# Designing a minibinder for a HicB family protein

How can a small protein cover a greasy patch while accommodating the charges around it? This site on a HicB family protein from Bacteroidota posed that problem, with aromatic rings and a cysteine set among glutamates and aspartates, beside a strand offering backbone hydrogen bonds.

Target sequence: MGHLHYKGYIGSVEYSEEDNSLYGETLGMKRNAITYEGTSISELEADFQEGVDCYLEYCETSGIEPEKAFGDSLSVVIPADIHRKVVLLAERKGVSVDVFVRESLAKRVTAEL

Starting binder, 65 residues: MREMIFRASEEQIEIVRANGINVRILLPASEGLLFVKVEDDEDIERVRRLRRPIGRFPAFYTRAR

Here is the predicted structure of the unmutated complex.
Amino acid sequence: MGHLHYKGYIGSVEYSEEDNSLYGETLGMKRNAITYEGTSISELEADFQEGVDCYLEYCETSGIEPEKAFGDSLSVVIPADIHRKVVLLAERKGVSVDVFVRESLAKRVTAEL
Amino acid sequence: MREMIFRASEEQIEIVRANGINVRILLPASEGLLFVKVEDDEDIERVRRLRRPIGRFPAFYTRAR
């Protein structure tokens, strides 16, 4: 069981023992969250899609730009020795640190997914 | 602090208000529905519980600043 996917939003799938039901919320959003629930996968997916549509309609009607799931930036803290090696490797390859990191992450993600 | 915004019929809004929940109407939505807002975590939880017995309505949350 993976994630729900609709109109560019990705949602988690969780089980609540207390309610004996499925639930979840959108991933990668900072200012907003679309939540949904259901007693079956079909009901959960329908609720997710209705929630996304509700959010998008609200944004359109209100003149607000919808928040995209997963922005283009990520902040991490890495050990100084790794940081130095990244800088040196990027220089050796003739690219910026941003390009080096982006390419390295893309390669790893492609290899694992 | 967060806000719950949902899309509901006038009938659903009346039921929510009859349960003592402070609901603010924001603007019209499609199909004769209304976008409405509930603040305060206690009221949000109460609406969520009513959502189950009176039927589902789409909702989302936003973080207030």
């Amino acid at each position: 069981m993976g994630h729900l996917h609709y109109k560019g939003y990705i949602g988690s799938v969780e089980y609540s023992e207390e309610d004996n039901s499925l639930y979840g919320e959108t991933l990668g959003m900072k200012r907003n969250a679309i939540t949904y629930e259901g007693t079956s996968i079909s009901e959960l997916e329908a609720d997710f899609q209705e929630g996304v549509d509700c959010y998008l309609e609200y944004c359109e009607t209100s003149g607000i730009e919808p928040e995209k799931a997963f922005g283009d930036s990520l902040s991490v803290v890495i050990p100084a020795d790794i940081h130095r090696k990244v800088v040196l490797l990027a220089e050796r390859k003739g690219v910026s640190v941003d390009v080096f990191v982006r390419e390295s992450l893309a390669k790893r993600v492609t290899a694992e997914l | 602090m967060r806000e719950m915004i949902f899309r509901a019929s006038e009938e659903q809004i009346e039921i929510v208000r009859a349960n003592g929940i402070n609901v603010r109407i924001l603007l019209p939505a499609s199909e004769g529905l209304l976008f409405v807002k509930v603040e305060d975590d206690e009221d949000i939880e109460r609406v969520r519980r009513l959502r189950r017995p009176i039927g589902r309505f789409p909702a989302f949350y936003t973080r207030a600043r």

Every complex was modelled, so the structures and binding outcomes are predictions rather than measurements. Each trial mutated the best binder so far, called the reference, and was compared with it. Mutated residues always belong to the binder, and their contact partners to the target.

Trial 1. Ala29→Ile + Ser30→Phe altered the binder's second strand, where Ala29 grazed target Glu57 and Ser30 hydrogen-bonded to it through both backbone and side chain. The modelled interface deteriorated. Ile29 only brushed the target, Phe30 found no steady partner, and binder Arg7 stopped packing against Cys54. Losing the serine's hydrogen bonds was the likely cost.

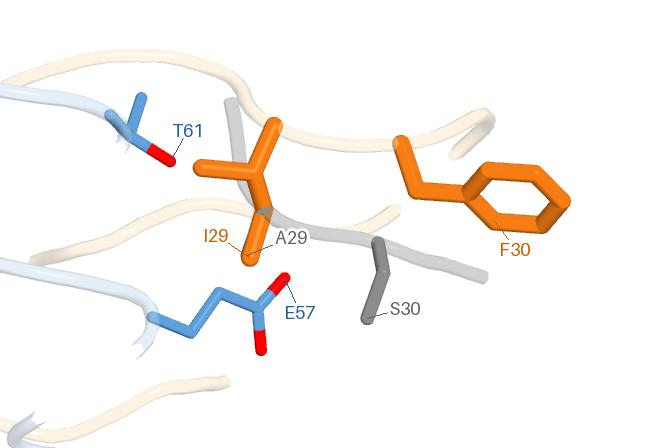
Ala29→Ile + Ser30→Phe, with old side chains in gray, new ones in orange, and target Glu57 and Thr61 in blue. Dashes in these pictures mark polar contacts in a single prediction; the text counts only contacts that most of the models share.

Trial 2. Ile5→Pro + Phe60→Pro replaced two strand residues that touched target Tyr58, with Phe60 also contacting Ile34, Cys54 and Tyr55. The modelled interface deteriorated sharply, and the binder could not be placed reliably. Proline lacks a backbone NH and suits strands poorly, so both folding and packing may have suffered.

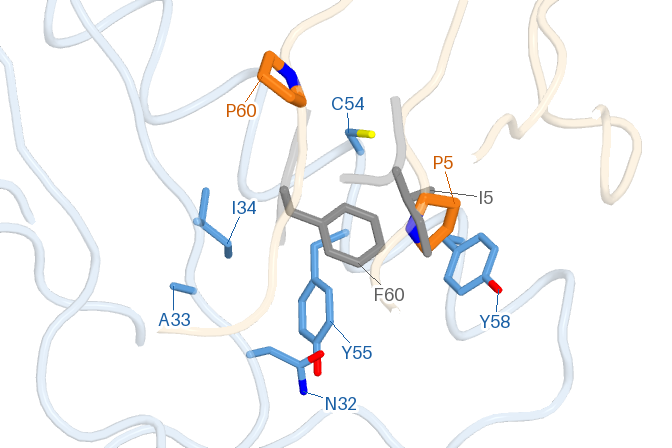
Ile5→Pro + Phe60→Pro, laid onto the reference pose, near target Ile34, Cys54, Tyr55 and Tyr58.

Trial 3. Leu27→Tyr + Arg56→Asn + Phe60→Val changed that phenylalanine, a leucine resting on target Thr61, and a loop arginine salt-bridged to Glu43 and Asp47. The modelled interface deteriorated. In a shifted pose, Tyr27 gained contacts with Tyr58 and Ser62, but Asn56 had no steady partner and Val60 hardly reached the target. Binder Tyr61 also lost its backbone bond to Ala33. The losses apparently outweighed the gains.

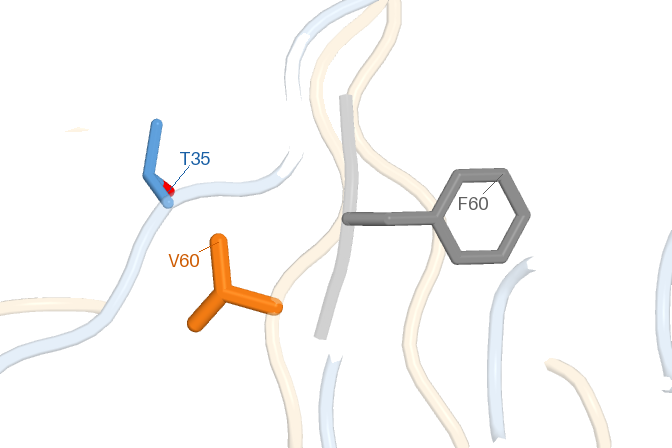
Phe60→Val near target Thr35, with the old binder laid onto the new pose.

Trial 4. Leu27→Tyr + Phe60→Ile + Tyr61→Gln revisited two of those positions and added Tyr61, which paired with target Ala33 and lay against Thr35. The modelled interface deteriorated greatly. The pose shifted, and although Tyr27 packed against Tyr58 and Thr61, Ile60 and Gln61 made little contact. Removing neighbouring rings probably loosened the binder's fourth strand.

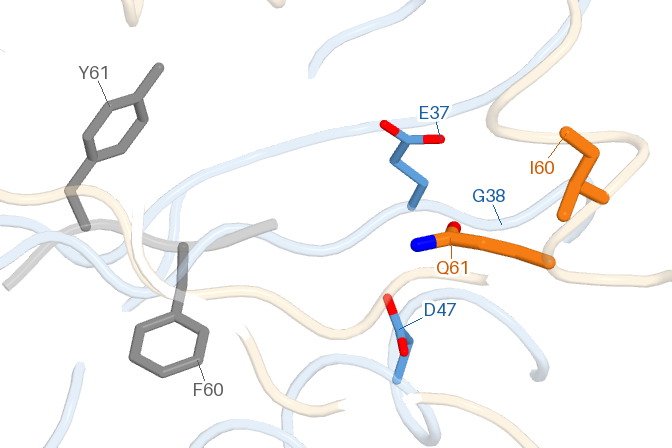
Phe60→Ile + Tyr61→Gln with target Glu37, Gly38 and Asp47, the old binder laid onto the new pose.

Trial 5. Leu27→Met + Arg56→Pro + Thr62→Ile replaced the leucine on target Thr61, the salt-bridging loop arginine, and a threonine hydrogen-bonded to Asn32. The modelled interface improved, and all three mutations entered the reference. Met27 reached both Tyr58 and Thr61, while Pro56 and Ile62 made only glancing contacts. Binder Arg63 gained interactions with Glu25, Met29 and Arg31. These additions may have offset the lost salt bridges, though no mutation was tested alone.

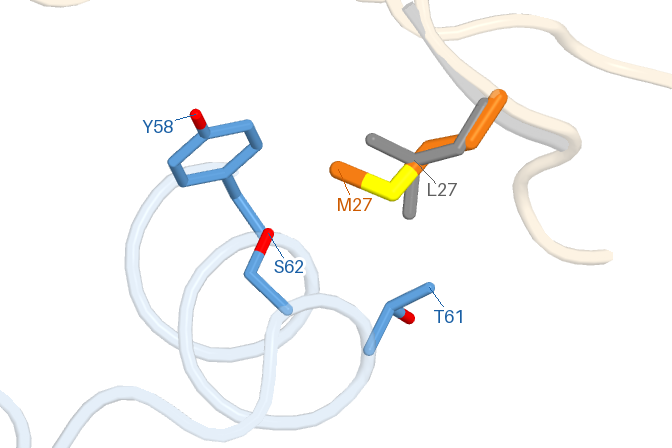
Leu27→Met beside target Tyr58, Thr61 and Ser62.

Trial 6. Pro56→Arg + Ala59→Tyr changed a proline that skimmed target Asp47 and an alanine that skimmed Ile34 and Thr35. The modelled interface improved, giving a new reference. Arg56 recovered its salt bridges to Glu43 and Asp47, and Tyr59 hydrogen-bonded to Thr35 and Glu37. Either the restored charge pairing or the new hydrogen bonds could explain the gain.

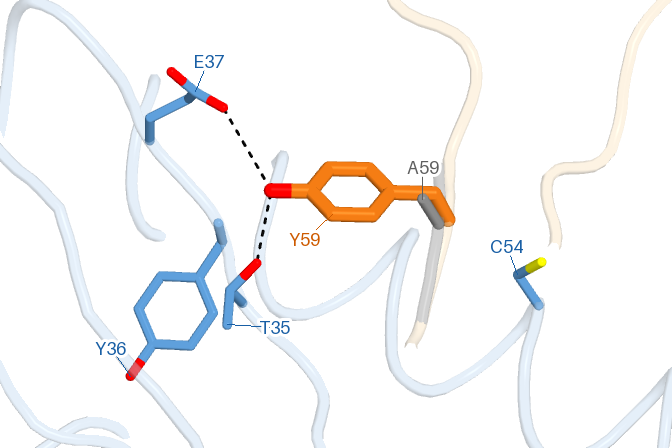
Ala59→Tyr beside target Thr35, Tyr36, Glu37 and Cys54.

Trial 7. Phe35→Val + Arg51→Thr + Phe60→Tyr altered a third-strand ring lying on target Glu57 and Tyr58, a helix arginine paired with Glu37 and Asp47, and the ring in the hydrophobic patch. The modelled interface deteriorated severely, leaving no trustworthy pose. Lost packing, lost charge and an awkwardly buried hydroxyl were all possible causes.

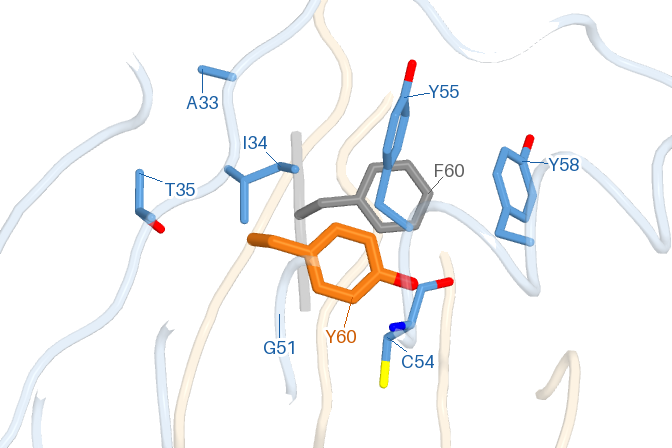
Phe60→Tyr among target Ile34, Cys54, Tyr55 and Tyr58.

Trial 8. Arg7→Pro + Arg48→Gln + Pro58→Gln replaced arginines salt-bridged to target Glu57 and Glu37, respectively, and a loop proline packed against Glu50 and Cys54. A large deterioration of the modelled interface followed. Pro7 touched Cys54, but both bridges vanished and Gln58 lay against Asp47. Binder Tyr59 lost its hydrogen bonds and Phe60 its contact with Cys54, suggesting that the disturbance spread into the fourth strand.

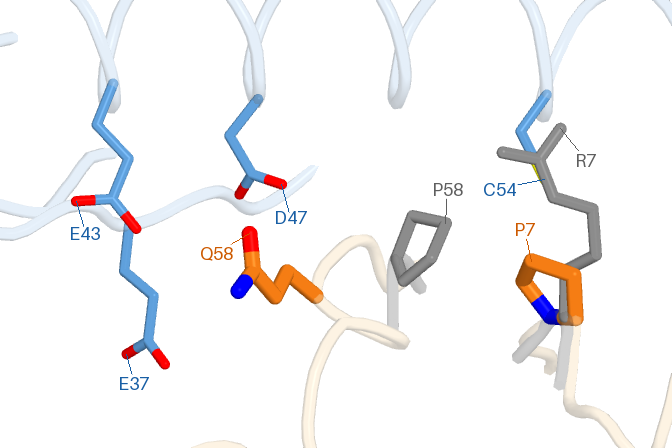
Arg7→Pro + Pro58→Gln with target Glu37, Glu43, Asp47 and Cys54, the old binder laid onto the new pose.

Trial 9. Phe35→His + Arg56→Gly + Phe60→Ile changed two rings touching target Tyr58 and the arginine bridging Glu43 and Asp47. The modelled interface deteriorated markedly. His35 kept the old partners, but Gly56 had none, and Ile60 held Tyr55 and Tyr58 without reaching Ile34 or Cys54. Poorer coverage of the patch probably compounded the loss of charge.

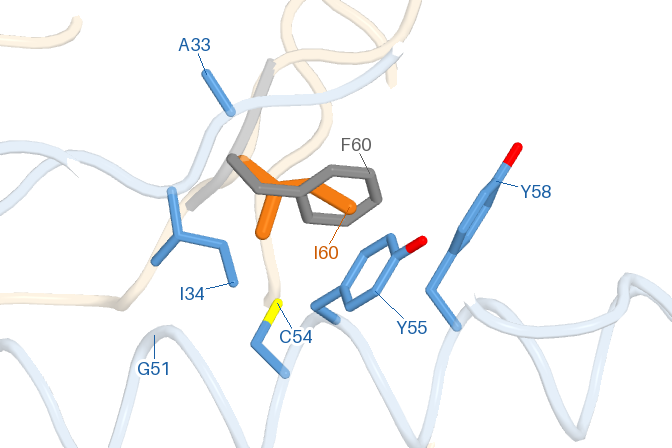
Phe60→Ile among target Ile34, Cys54, Tyr55 and Tyr58.

Trial 10. Met27→Asp + Leu33→Met + Phe35→Tyr replaced two residues packed against target Tyr58, along with a leucine that had no steady contact. The modelled interface deteriorated. Tyr35 kept its packing and added hydrogen bonds, but neither Asp27 nor Met33 engaged the target. A short, charged aspartate was probably a poor substitute for methionine against an aromatic ring.

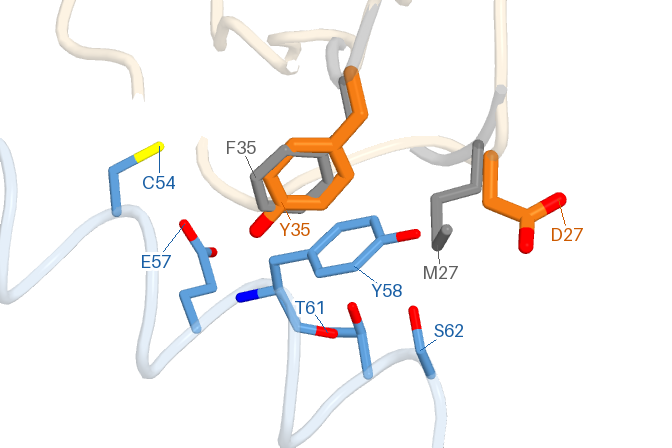
Met27→Asp + Phe35→Tyr near target Glu57, Tyr58 and Thr61.

Trial 11. Arg56→Pro + Tyr59→Gln + Tyr61→Glu exchanged the arginine on target Glu43 and Asp47 and both tyrosines on Thr35. The modelled interface deteriorated steeply. The binder adopted a different pose in which none of the new residues held a contact. Since Pro56 had been tolerated in trial 5, the strand mutations seemed likelier causes, particularly a glutamate brought to an acidic surface.

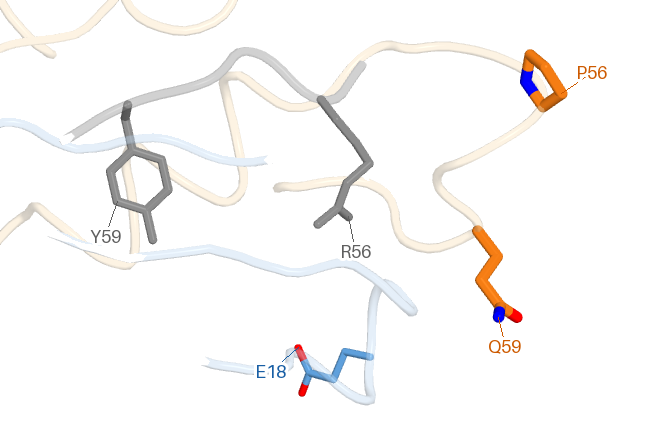
Arg56→Pro + Tyr59→Gln with target Glu18, the old binder laid onto the new pose.

Trial 12. Pro53→Lys + Arg63→Leu replaced a helix proline with no steady partner and an arginine that bridged to target Glu25 and hydrogen-bonded to the target's backbone. The modelled interface improved, and this design became the reference. Leu63 kept the backbone pairing with Arg31 and packed against Arg31, Asn32 and Ala33, although binder Tyr59 lost its bond to Glu37. Lys53 made no lasting contact, but may have helped through helix stability or overall charge.

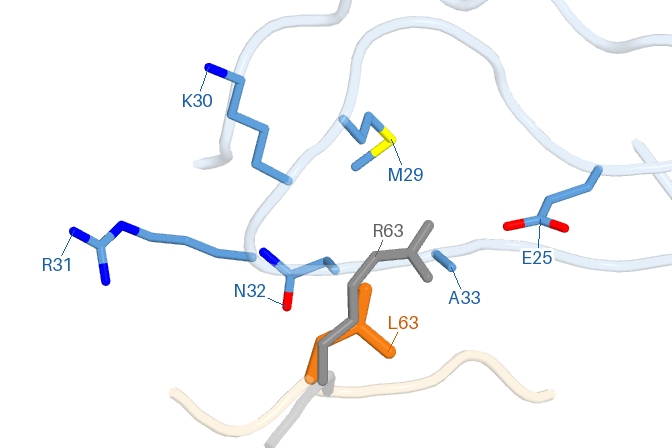
Arg63→Leu near target Glu25, Arg31, Asn32 and Ala33.

Trial 13. Phe60→Ile + Tyr61→Leu put aliphatic side chains in place of the rings on the hydrophobic patch and target Thr35. The modelled interface deteriorated. Ile60 missed Ile34 and Cys54, while Leu61 retained the backbone bond to Ala33 but lost Thr35. Hydrophobicity alone was apparently insufficient without the rings' reach and shape.

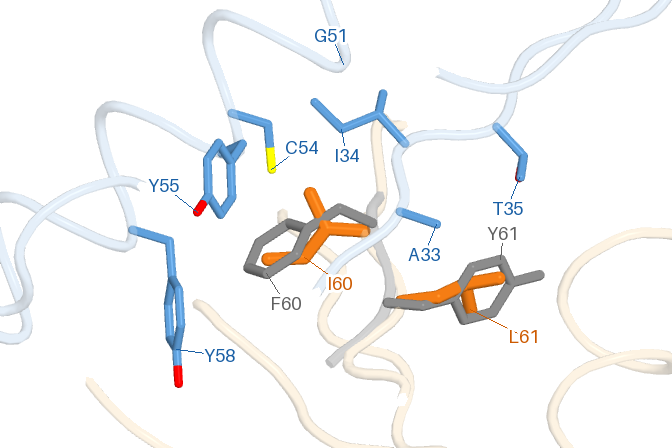
Phe60→Ile + Tyr61→Leu near target Ala33, Ile34, Thr35, Cys54 and Tyr58.

Trial 14. Ser30→Glu + Arg51→Ile + Tyr61→Met changed the serine bonded to target Glu57, the arginine bridging Glu37 and Asp47, and the ring on Thr35. Together they made the modelled interface deteriorate. Glu30 kept the backbone bond but set a negative charge beside Glu57, Ile51 lost the bridges, and Met61 retained only backbone pairing. Poorer charge matching probably contributed.

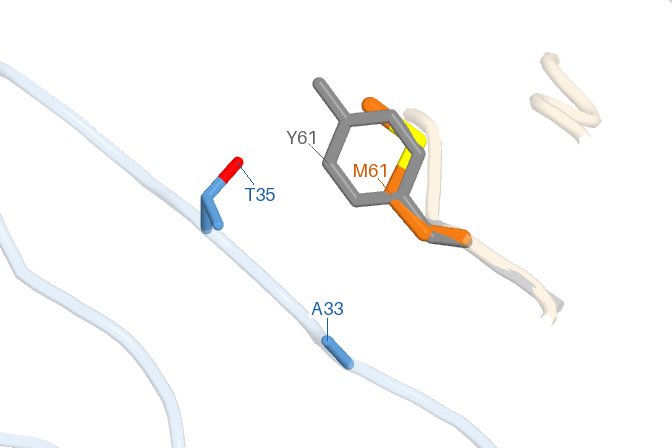
Tyr61→Met beside target Ala33 and Thr35.

Trial 15. Tyr59→Asn + Leu63→Arg replaced the tyrosine hydrogen-bonded to target Thr35 and the leucine lying along Arg31 to Ala33. The modelled interface deteriorated substantially. Arg63 regained its polar contacts but lost the packing against Ala33, and Asn59 only brushed Ile34, Thr35, Gly51 and Cys54. Because earlier references had carried Arg63, an unsatisfied amide beside the hydrophobic patch may explain part of the drop.

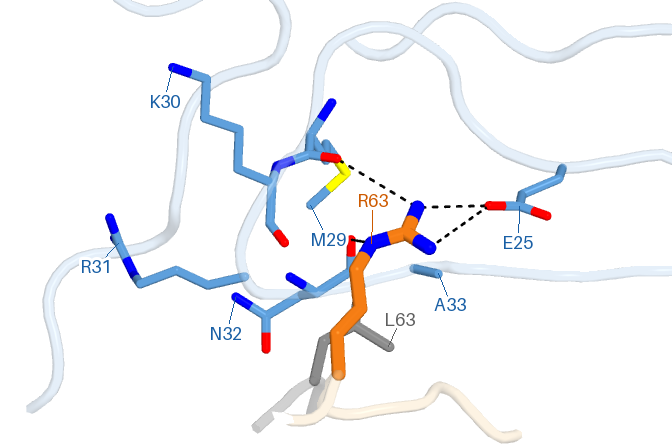
Leu63→Arg near target Glu25, Met29, Lys30, Arg31 and Asn32.

Trial 16. Arg48→Leu + Tyr59→Val changed an arginine that by now only grazed target Glu37, and the tyrosine bonded to Thr35. The modelled interface was essentially unchanged, so the reference stayed. Both new residues made only light contact, and binder Arg56 lost its bridge to Asp47. Neither that bridge nor the tyrosine's hydrogen bond appeared indispensable.

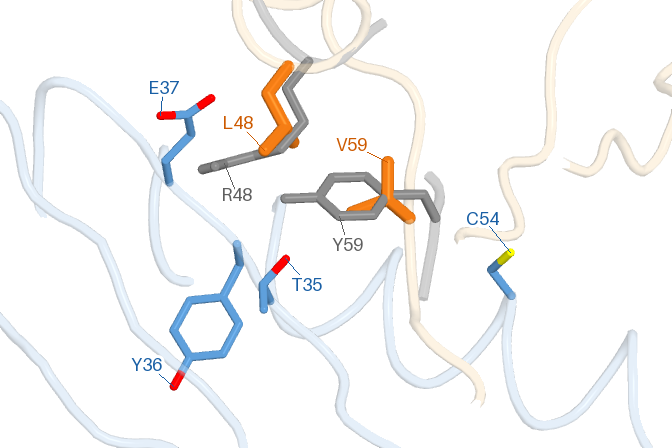
Arg48→Leu + Tyr59→Val near target Thr35, Tyr36, Glu37 and Cys54.

The best design came from trial 12 and carried Leu27→Met + Pro53→Lys + Ala59→Tyr + Thr62→Ile + Arg63→Leu. Its interface was confidently predicted and greatly improved over the start.

Final sequence: MREMIFRASEEQIEIVRANGINVRILMPASEGLLFVKVEDDEDIERVRRLRRKIGRFPYFYILAR

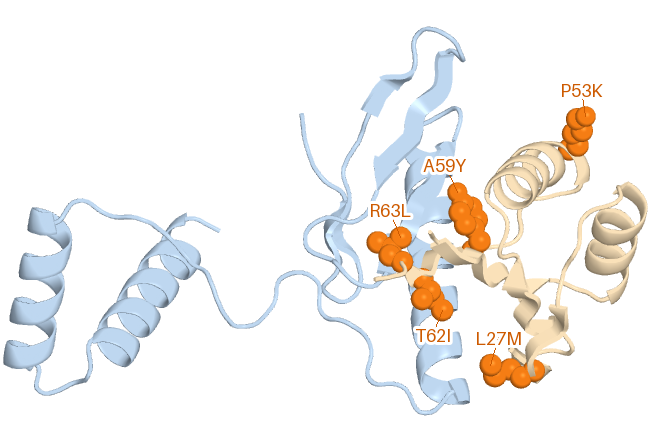
The final complex, with the target in pale blue, the binder in pale orange, and side chains that differ from the start as orange spheres.

The predictions favored an interface centred on the binder's fourth strand, although mutations always came in groups and individual roles remain inferences. Binder Phe60 spanned target Ile34, Cys54, Tyr55 and Tyr58, and every design that replaced it fared worse. Binder Tyr61 and Leu63 combined backbone pairing with side-chain packing, while position 59 accepted tyrosine or valine. Hydrophobic side chains at binder positions 5, 27, 35 and 62 gathered around target Tyr58, and binder Pro58 covered target Glu50 and Cys54.

Around that core, the models favored a small hydrogen-bonding serine at binder position 30 and arginines at 7, 51, 52 and, less strictly, 56 to meet the target's carboxylates. They disfavored designs with new prolines in the binder's strands, acidic residues at 27, 30 or 61, amides at 59, or smaller side chains in place of the rings at 60 and 61.